Reading mutations in an antibody against a bacterial HEPN domain

The antibody covers a mostly helical face of a bacterial HEPN domain-containing protein, where acidic side chains lie among lysines and small hydrophobic patches. The structures and binding effects described here, however plausible, are computed rather than measured.

Target sequence: MKDKSDIVKAWIRKAENDLINATNSINIKPKPPLDTVCFHAQQCAEKYLKAYLVQCGINFEKTHDLGELVLLAAKVDGDFQEIIDISEKLTDYAVDIRYPLLLEEPTEEEARETIEMAEKIKEFVLSKLPR

Starting antibody variable domains: VH: QVQLQQSDAELVKPGASVKISCKASGYPVTIEEIHWAKQKPEQGLEWIGYIDLKSGSTKYNEKFKGKATLTADKSSSTAYMQLNSLTSEDSAVYFCKRLSSGHWGQGTTLTVSS VL: DIQMTQSPASLSVSVGETVTITCRASENVRYNLAWYQQKQGKSPQLLVYAISLLADGVPSRFSGSGSGTQYSLKINSLQSEDFGSYYCQHSRFLRLTFGGGTRLEIK

Predicted complex (target, then binder):
């Protein structure tokens, strides 16, 4: 069967696809789909965190709550406290999009912020993975 | 080792301006938000705002808009806070801190006195 | 703005007692809740983050708890080195608000 390294690489590849979608979609004219940008930014971060948890052999539930994933990681490496706040904020954007009863659309500034947050989480997780 | 090193105490006159520095060092620095807080003697902590050292983006507590200006020098990993139009109410210890829940600088005492 | 109401403002207690400090937030702050200890003339030191996770090197006599809008810091078997000021802080939405603080004095 696929080993842990293969599974970690698969999560990262899918995370990178989400980042590509977010960074390309925010440049769509005349009206970028800003909610979709935020969704893909959150999915990028989620998949990077899941890649880390797989690397550590930590089971996790099906969730889109980045704070919960970070708390699991923090039990192994306390440095993950560094990203709890940005992970919580990024989760909020994803919750709103998945439930259309929350109809307030993000601003372009907010969408760009979610990409920045996803990139910070990506860089942080990559710094914790073996080469 | 101090991960956030702040500039020395300042004694200034009312109406002047002052610029306090916070040099980040320490390894690794993946998240580069520097937050600032004010503490008057024997009183609590007030959040002033933050700056992202990579992007230069800032957010301010509304109470400090116009009083404080946050800037950064990315190449030296140094954040700056300028306080303008100083009055005795600005006499306090000012702290920088990394992240919303992370490490703190040692504090910079500002005394505004005629 | 999310307000943080910390109580009590001060306590005089003896070594060996158990102390509970509370913070009430005007809204749910989720995992964005921390506790700091500050000795006179020093910078605050992180005790607890994410409601209940102890920072490195913090003794197990400290514990954090809470959910929704109410959070607590508990100190079991108070030691002489525990006197000082304590602050809760939320960081919801990357904005910070501190509780008013609790001064813990040795009786």
């Amino acid at each position: 069967m696929k080993d842990k390294s293969d599974i970690v690489k698969a999560w990262i590849r899918k995370a990178e696809n989400d980042l590509i979608n977010a960074t390309n979609s925010i440049n769509i004219k005349p009206k970028p789909p800003l909610d979709t940008v935020c969704f893909h930014a959150q999915q990028c971060a989620e998949k990077y965190l899941k890649a880390y948890l797989v690397q550590c052999g930590i089971n996790f539930e099906k969730t889109h709550d980045l704070g919960e994933l970070v708390l699991l990681a923090a039990k192994v490496d306390g440095d993950f406290q560094e990203i709890i706040d940005i992970s919580e904020k990024l989760t909020d954007y994803a919750v709103d999009i998945r439930y259309p009863l929350l109809l307030e659309e993000p601003t372009e500034e907010e969408a760009r912020e979610t990409i920045e947050m996803a990139e910070k989480i990506k860089e942080f997780v990559l710094s914790k993975l073996p080469r | 080792q101090v991960q956030l090193q702040q500039s020395d105490a300042e004694l200034v006159k009312p109406g002047a301006s002052v610029k306090i520095s916070c040099k980040a060092s320490g390894y690794p620095v993946t998240i580069e938000e520097i937050h600032w807080a004010k503490q008057k003697p024997e009183q609590g902590l007030e959040w002033i705002g933050y700056i992202d050292l990579k992007s230069g983006s800032t957010k301010y507590n509304e109470k400090f808009k116009g009083k404080a200006t946050l800037t950064a020098d990315k190449s030296s990993s140094t954040a700056y806070m300028q306080l303008n139009s100083l009055t005795s109410e600005d006499s306090a210890v000012y702290f920088c801190k990394r992240l919303s829940s992370g490490h703190w600088g040692q504090g910079t005492t500002l005394t505004v006195s005629s | 703005d999310i307000q943080m109401t910390q109580s009590p403002a001060s306590l005089s207690v003896s070594v060996g007692e158990t102390v509970t400090i509370t913070c009430r937030a005007s809204e749910n702050v989720r995992y964005n809740l921390a506790w700091y200890q500050q000795k006179q003339g020093k910078s605050p030191q992180l005790l607890v983050y994410a409601i209940s996770l102890l920072a490195d090197g913090v003794p197990s006599r400290f514990s954090g708890s809470g959910s929704g809008t109410q959070y607590s810091l508990k100190i079991n078997s108070l030691q002489s080195e525990d006197f000082g000021s304590y602050y809760c802080q939320h960081s919801r939405f990357l904005r910070l608000t501190f509780g008013g603080g609790t001064r813990l004095e040795i009786k």

Numbering is sequential along each chain. Antibody residues are labelled heavy-chain or light-chain, and all others belong to the target. Each variant is compared with the parent, the best design so far. Its mutations arrive together, so their separate effects can only be inferred.

In the starting model, heavy-chain T30 rests on E123 and F124, and heavy-chain I31 on I83 and K120. Light-chain R30 and R92 form salt bridges with the acidic stretch of D65, E88 and D92, while light-chain Y31 lies across G67, E68, L71, I84 and E88.

The first variant combines heavy-chain I to L at position 31 and S to P at position 101 with light-chain R to K at position 92. It ranks far lower. The parent's isoleucine touches I83 and K120, and its arginine pairs with E88 and D92. The variant cannot be placed reliably on the target, so its contacts offer no explanation.

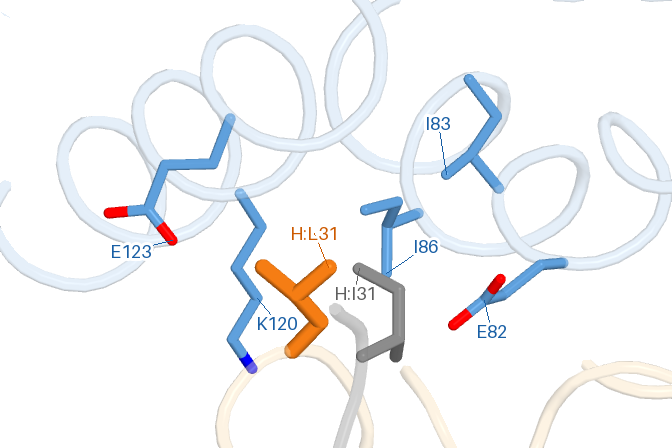
Heavy-chain I to L at position 31, laid onto the parent's pose near I83 and K120, with the old side chain gray, the new one orange and target residues blue. Each close-up shows one of several predicted models, with close polar atoms joined by dashes; some don't hold up in repeat predictions, and the text doesn't count them.

Next come heavy-chain V to S at position 29, T to P at position 30 and S to A at position 100. This variant is a better predicted binder and becomes the parent. Serine hydrogen-bonds to E82, where valine had no lasting contact, and proline keeps the packing on E123 and F124. Alanine still touches D85 but cannot offer the old hydrogen bond, which heavy-chain S101 now supplies. The added polar contact and a stiffer loop may both help.

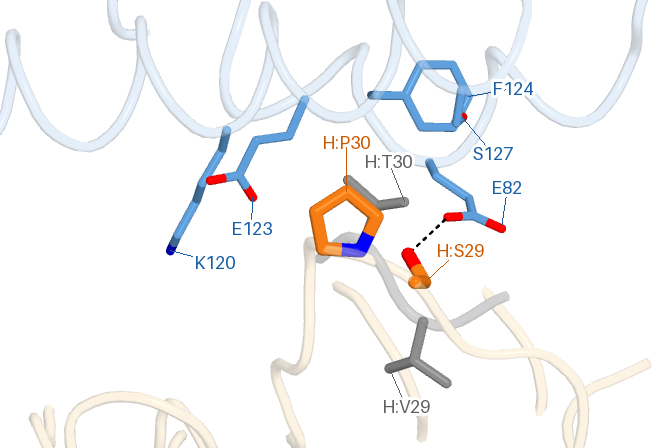
Heavy-chain V to S at position 29 and T to P at position 30, with E82, E123 and F124.

With heavy-chain P to N at position 30, I to L at position 31 and D to G at position 52, the antibody is predicted to bind much more weakly. Asparagine shifts from the proline's site to K120, leucine loses the isoleucine's packing around I83 and I86, and glycine gives up a salt bridge to K120. Leucine and isoleucine branch differently, which may matter in a snug site.

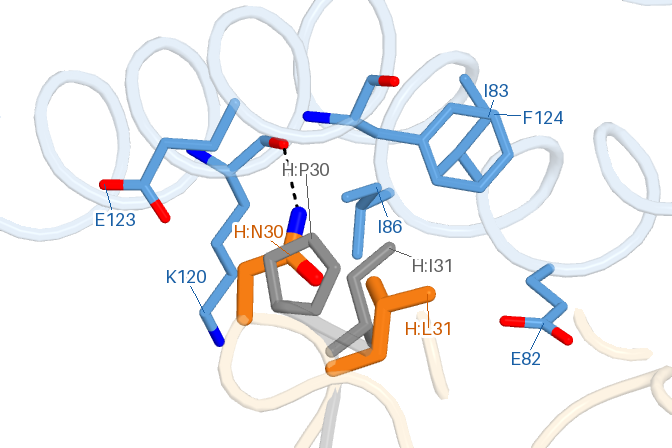
Heavy-chain P to N at position 30 and I to L at position 31, with I83, I86, K120 and F124.

Light-chain N to T at position 32 and L to Y at position 94 are favored by the calculation, and both carry forward. Threonine stays against E88 but drops the asparagine's hydrogen bond to D85. Tyrosine covers D85, I86 and K89 as leucine did, perhaps more fully with its broad ring. Elsewhere, light-chain Y49 reaches I84 and heavy-chain E33 pairs with K120.

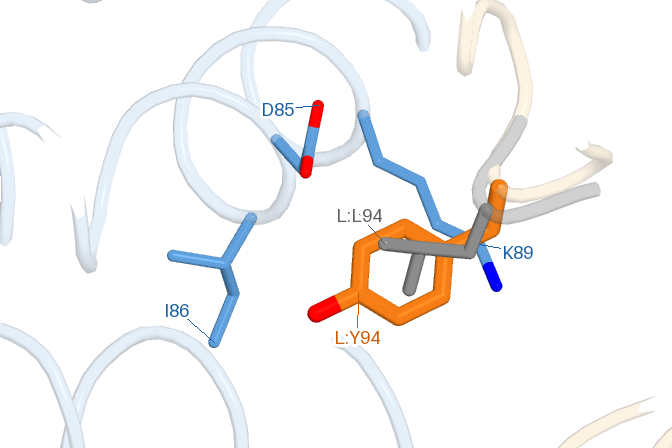
Light-chain L to Y at position 94, with D85, I86 and K89.

A variant with light-chain R to K at position 30, Y to I at position 49 and S to K at position 91 ranks much worse. In the parent, these positions respectively bridge D65 and E88, lean on Q81 and I84, and hydrogen-bond to D85. No dependable binding mode emerges, leaving the cause open.

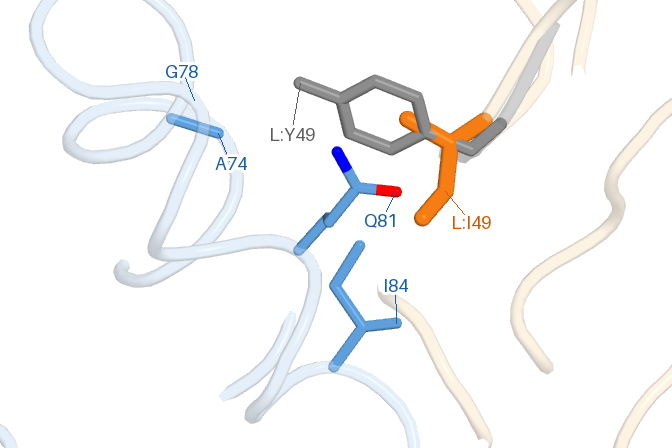
Light-chain Y to I at position 49, laid onto the parent's pose near Q81 and I84.

Changing light-chain Y to A at position 31 and Y to G at position 94 gives a far poorer predicted binder. Alanine keeps L71 and E88 but no longer reaches G67 and E68. Glycine only grazes K89, leaving D85 and I86 without the ring's cover. The loss of buried surface is a likely cost.

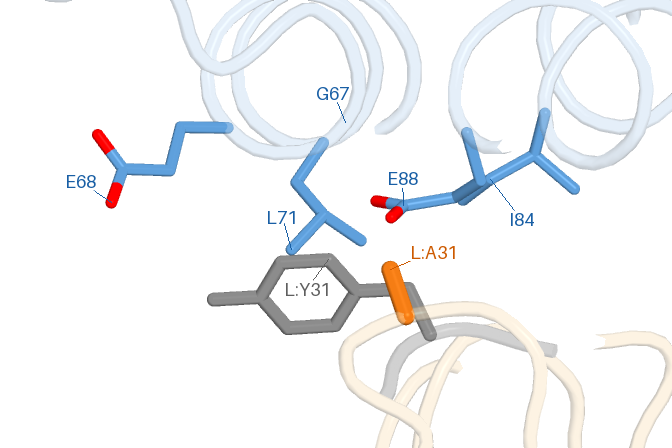
Light-chain Y to A at position 31, with G67, E68, L71 and E88.

The calculation strongly disfavors light-chain R to Y at position 30 with L to I at position 53. Tyrosine lacks the charge that pairs arginine with D65 and E88, and isoleucine reshapes a side chain that sits on L71 and K75. The modelled placement is too uncertain to show which matters.

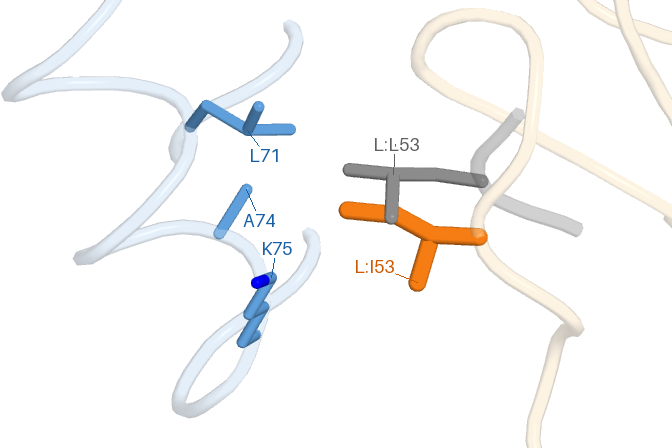
Light-chain L to I at position 53, with L71, A74 and K75.

Heavy-chain R to H at position 98, joined by light-chain A to S at position 50 and L to V at position 53, ranks far lower. In the parent, the arginine only brushes E82, the alanine lightly meets L71 and I84, and the leucine packs against L71 and K75. Again there is no trustworthy pose to interpret.

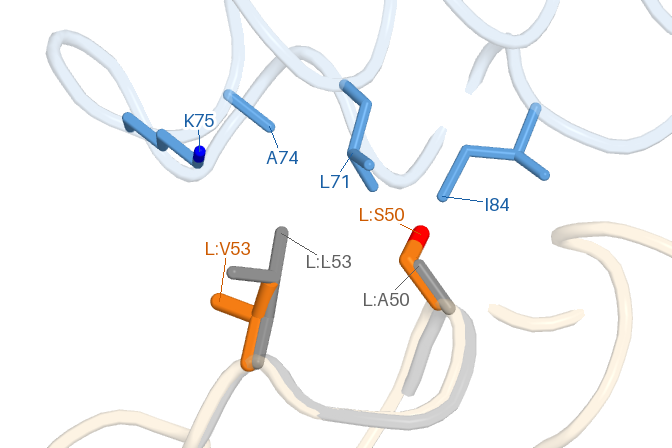
Light-chain A to S at position 50 and L to V at position 53, laid onto the parent's pose near L71, K75 and I84.

Light-chain R to N at position 30 and T to A at position 32 yield much weaker predicted binding. Asparagine hydrogen-bonds to E88 but loses the salt bridges to it and D65. Alanine leaves E88 and scarcely meets D85. A neutral hydrogen bond seems a poor substitute for charge pairing here.

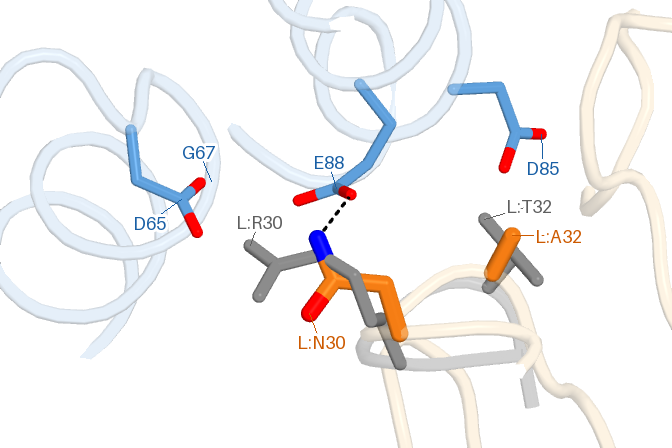
Light-chain R to N at position 30 and T to A at position 32, with D65, D85 and E88.

Another variant carries light-chain Y to N at position 31 and Y to V at position 94, and it ranks far worse. Asparagine touches L71 and hydrogen-bonds to E88, but leaves G67 and E68 uncovered. Valine retains the tyrosine's neighbors, D85, I86 and K89, with a smaller side chain. Touching the same residues need not mean covering them equally well.

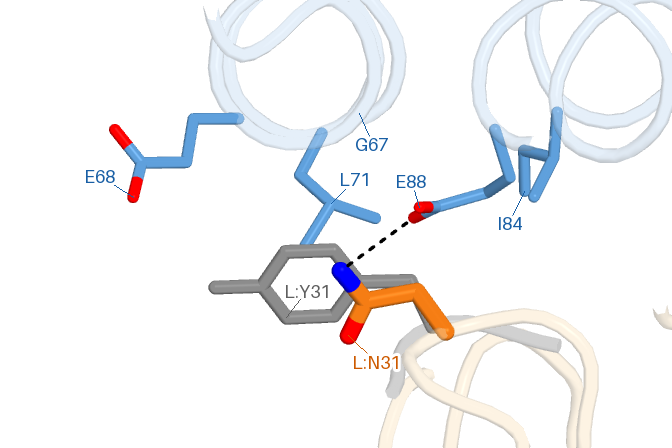
Light-chain Y to N at position 31, with G67, E68, L71 and E88.

Pairing heavy-chain K to P at position 59 with light-chain R to S at position 30 makes a much poorer predicted binder. Proline removes a positive charge near K89, which should ease repulsion, though it also constrains the backbone. Serine, like asparagine earlier, replaces the bridges to D65 and E88 with a hydrogen bond to E88, again suggesting that arginine's reach and charge matter.

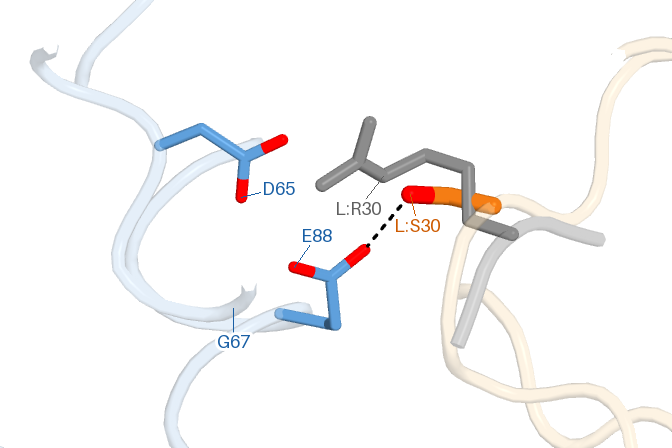
Light-chain R to S at position 30, with D65, G67 and E88.

Heavy-chain P to T at position 30 and Y to F at position 50, together with light-chain R to S at position 92, rank lower. Threonine only skims E123 and F124, and neither aromatic residue makes a steady contact. Serine trades the bridges to E88 and D92 for a backbone-mediated hydrogen bond with D85. Light-chain F93 gains contacts with D85 and K89 as light-chain Y94 loses them, apparently without making up the deficit.

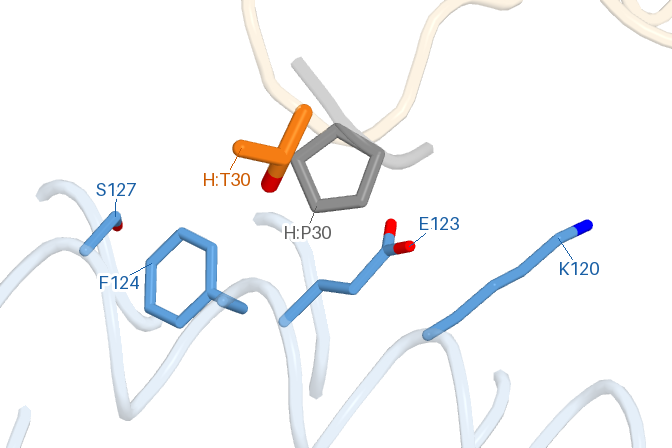
Heavy-chain P to T at position 30, with E123, F124 and S127.

The combination of heavy-chain P to I at position 30, heavy-chain L to N at position 99 and light-chain R to N at position 92 is strongly disfavored by the calculation. Isoleucine preserves the packing on E123 and F124. The heavy-chain asparagine largely withdraws from E82, and the light-chain one abandons E88 and D92, making these the likelier costs.

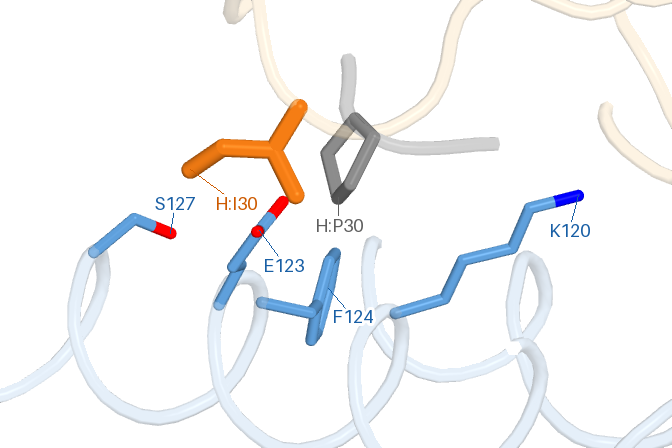
Heavy-chain P to I at position 30, with E123 and F124.

With light-chain Y to F at position 31, L to Y at position 53 and R to D at position 92, predicted binding is far weaker. Phenylalanine keeps G67, E68 and L71 but loses E88, while the new tyrosine stays on L71 and K75. Aspartate pairs with K89 in place of E88 and D92, and light-chain Y94 lifts off D85 and K89. A negative charge probably suits this acidic neighborhood poorly despite its new partner.

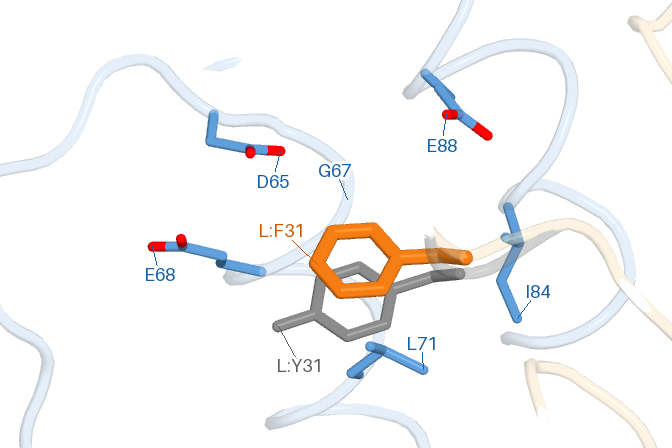
Light-chain Y to F at position 31, with G67, E68, L71 and E88.

Light-chain S to R at position 91 with F to W at position 93 ranks much lower. Arginine turns the hydrogen bond with D85 into a salt bridge, and tryptophan packs on K89 and D92, where phenylalanine only brushed D92. These gains do not explain the result. The extra bulk may shift the antibody, since heavy-chain S29 loses its bond to E82.

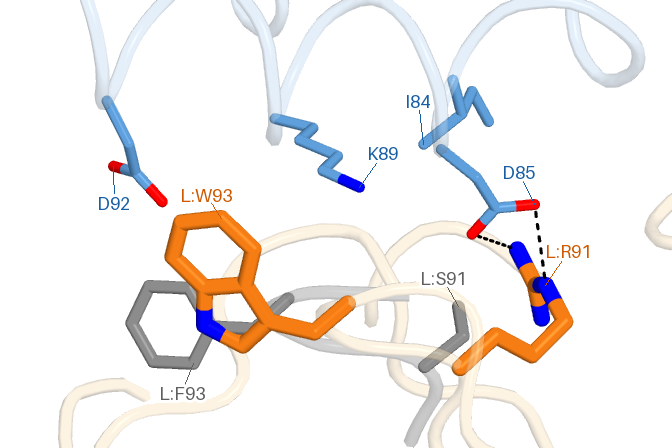
Light-chain S to R at position 91 and F to W at position 93, with D85, K89 and D92.

Light-chain R to V at position 30 and S to T at position 91 produce a far poorer predicted binder. Valine cannot form the salt bridges to D65 and E88, and threonine adds a methyl group beside the hydroxyl that bonds to D85. Without a credible pose, these remain possible causes only.

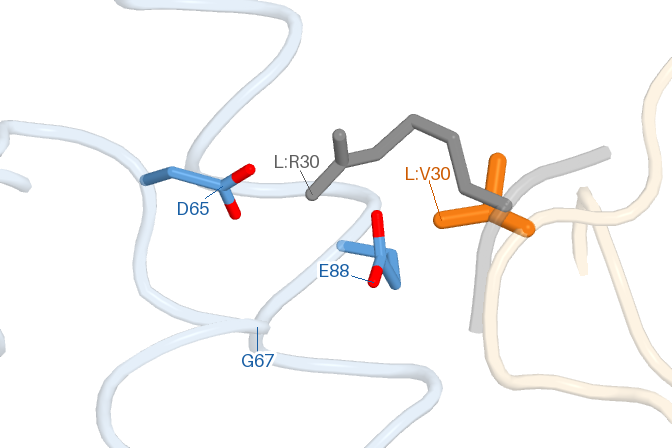
Light-chain R to V at position 30, with D65, G67 and E88.

Heavy-chain E to Q at position 32, S to K at position 57 and L to V at position 99 are predicted to bind more tightly, and this variant becomes the parent. Lysine reaches E116 for a salt bridge where serine had no steady partner, and valine packs on D85 instead of E82. Neither glutamate nor glutamine holds a contact, but removing a negative charge may help against an acidic face. The gain comes even though light-chain R92 releases E88.

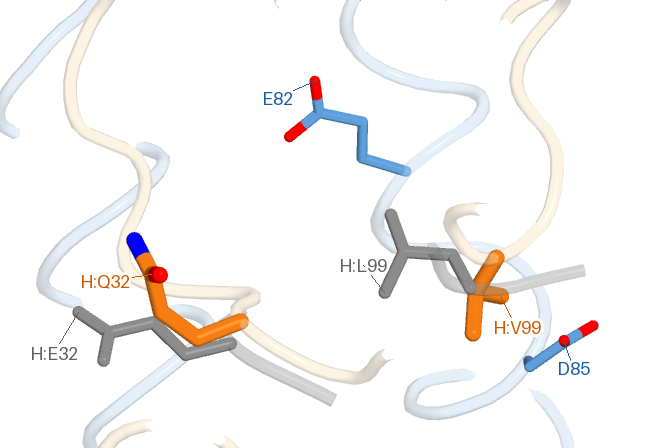
Heavy-chain E to Q at position 32 and L to V at position 99, with E82 and D85.

This variant is the best overall and ranks far higher than the starting antibody. It carries heavy-chain S29, P30, Q32, K57, V99 and A100, with light-chain T32 and Y94.

Final sequences: VH: QVQLQQSDAELVKPGASVKISCKASGYPSPIQEIHWAKQKPEQGLEWIGYIDLKSGKTKYNEKFKGKATLTADKSSSTAYMQLNSLTSEDSAVYFCKRVASGHWGQGTTLTVSS VL: DIQMTQSPASLSVSVGETVTITCRASENVRYTLAWYQQKQGKSPQLLVYAISLLADGVPSRFSGSGSGTQYSLKINSLQSEDFGSYYCQHSRFYRLTFGGGTRLEIK

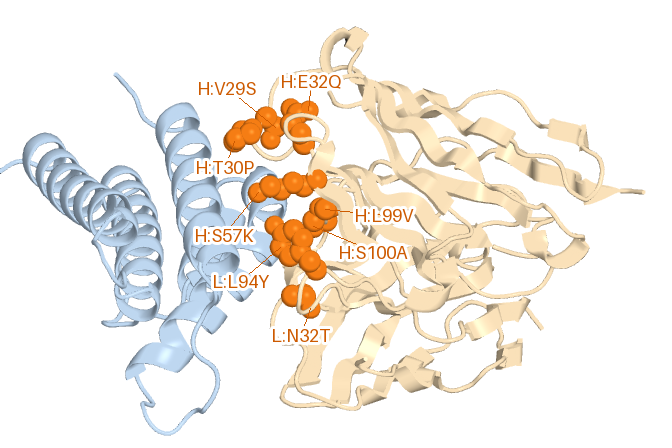
The final complex, with the target pale blue, the antibody pale orange and side chains that differ from the start as orange spheres.

Although no mutation is tested alone, the predictions favor positive charges facing the target's acids: arginine at light-chain 30 for D65 and E88, arginine at light-chain 92 for D92, and lysine at heavy-chain 57 for E116. K120 takes acidic partners, heavy-chain E33 and D52. Small serines at heavy-chain 29 and light-chain 91 supply hydrogen bonds to E82 and D85.

For packing, the predictions favor tyrosine at light-chain 31 over G67, E68 and L71, and at light-chain 94 over D85, I86 and K89. Heavy-chain P30 suits E123 and F124, heavy-chain I31 suits I83 and K120, and light-chain L53 rests on K75. The changes to avoid are those that recur in lower-ranking variants: replacing either light-chain arginine, shrinking those tyrosines, enlarging light-chain S91, or exchanging heavy-chain P30, heavy-chain I31 or light-chain L53, even for a similar side chain.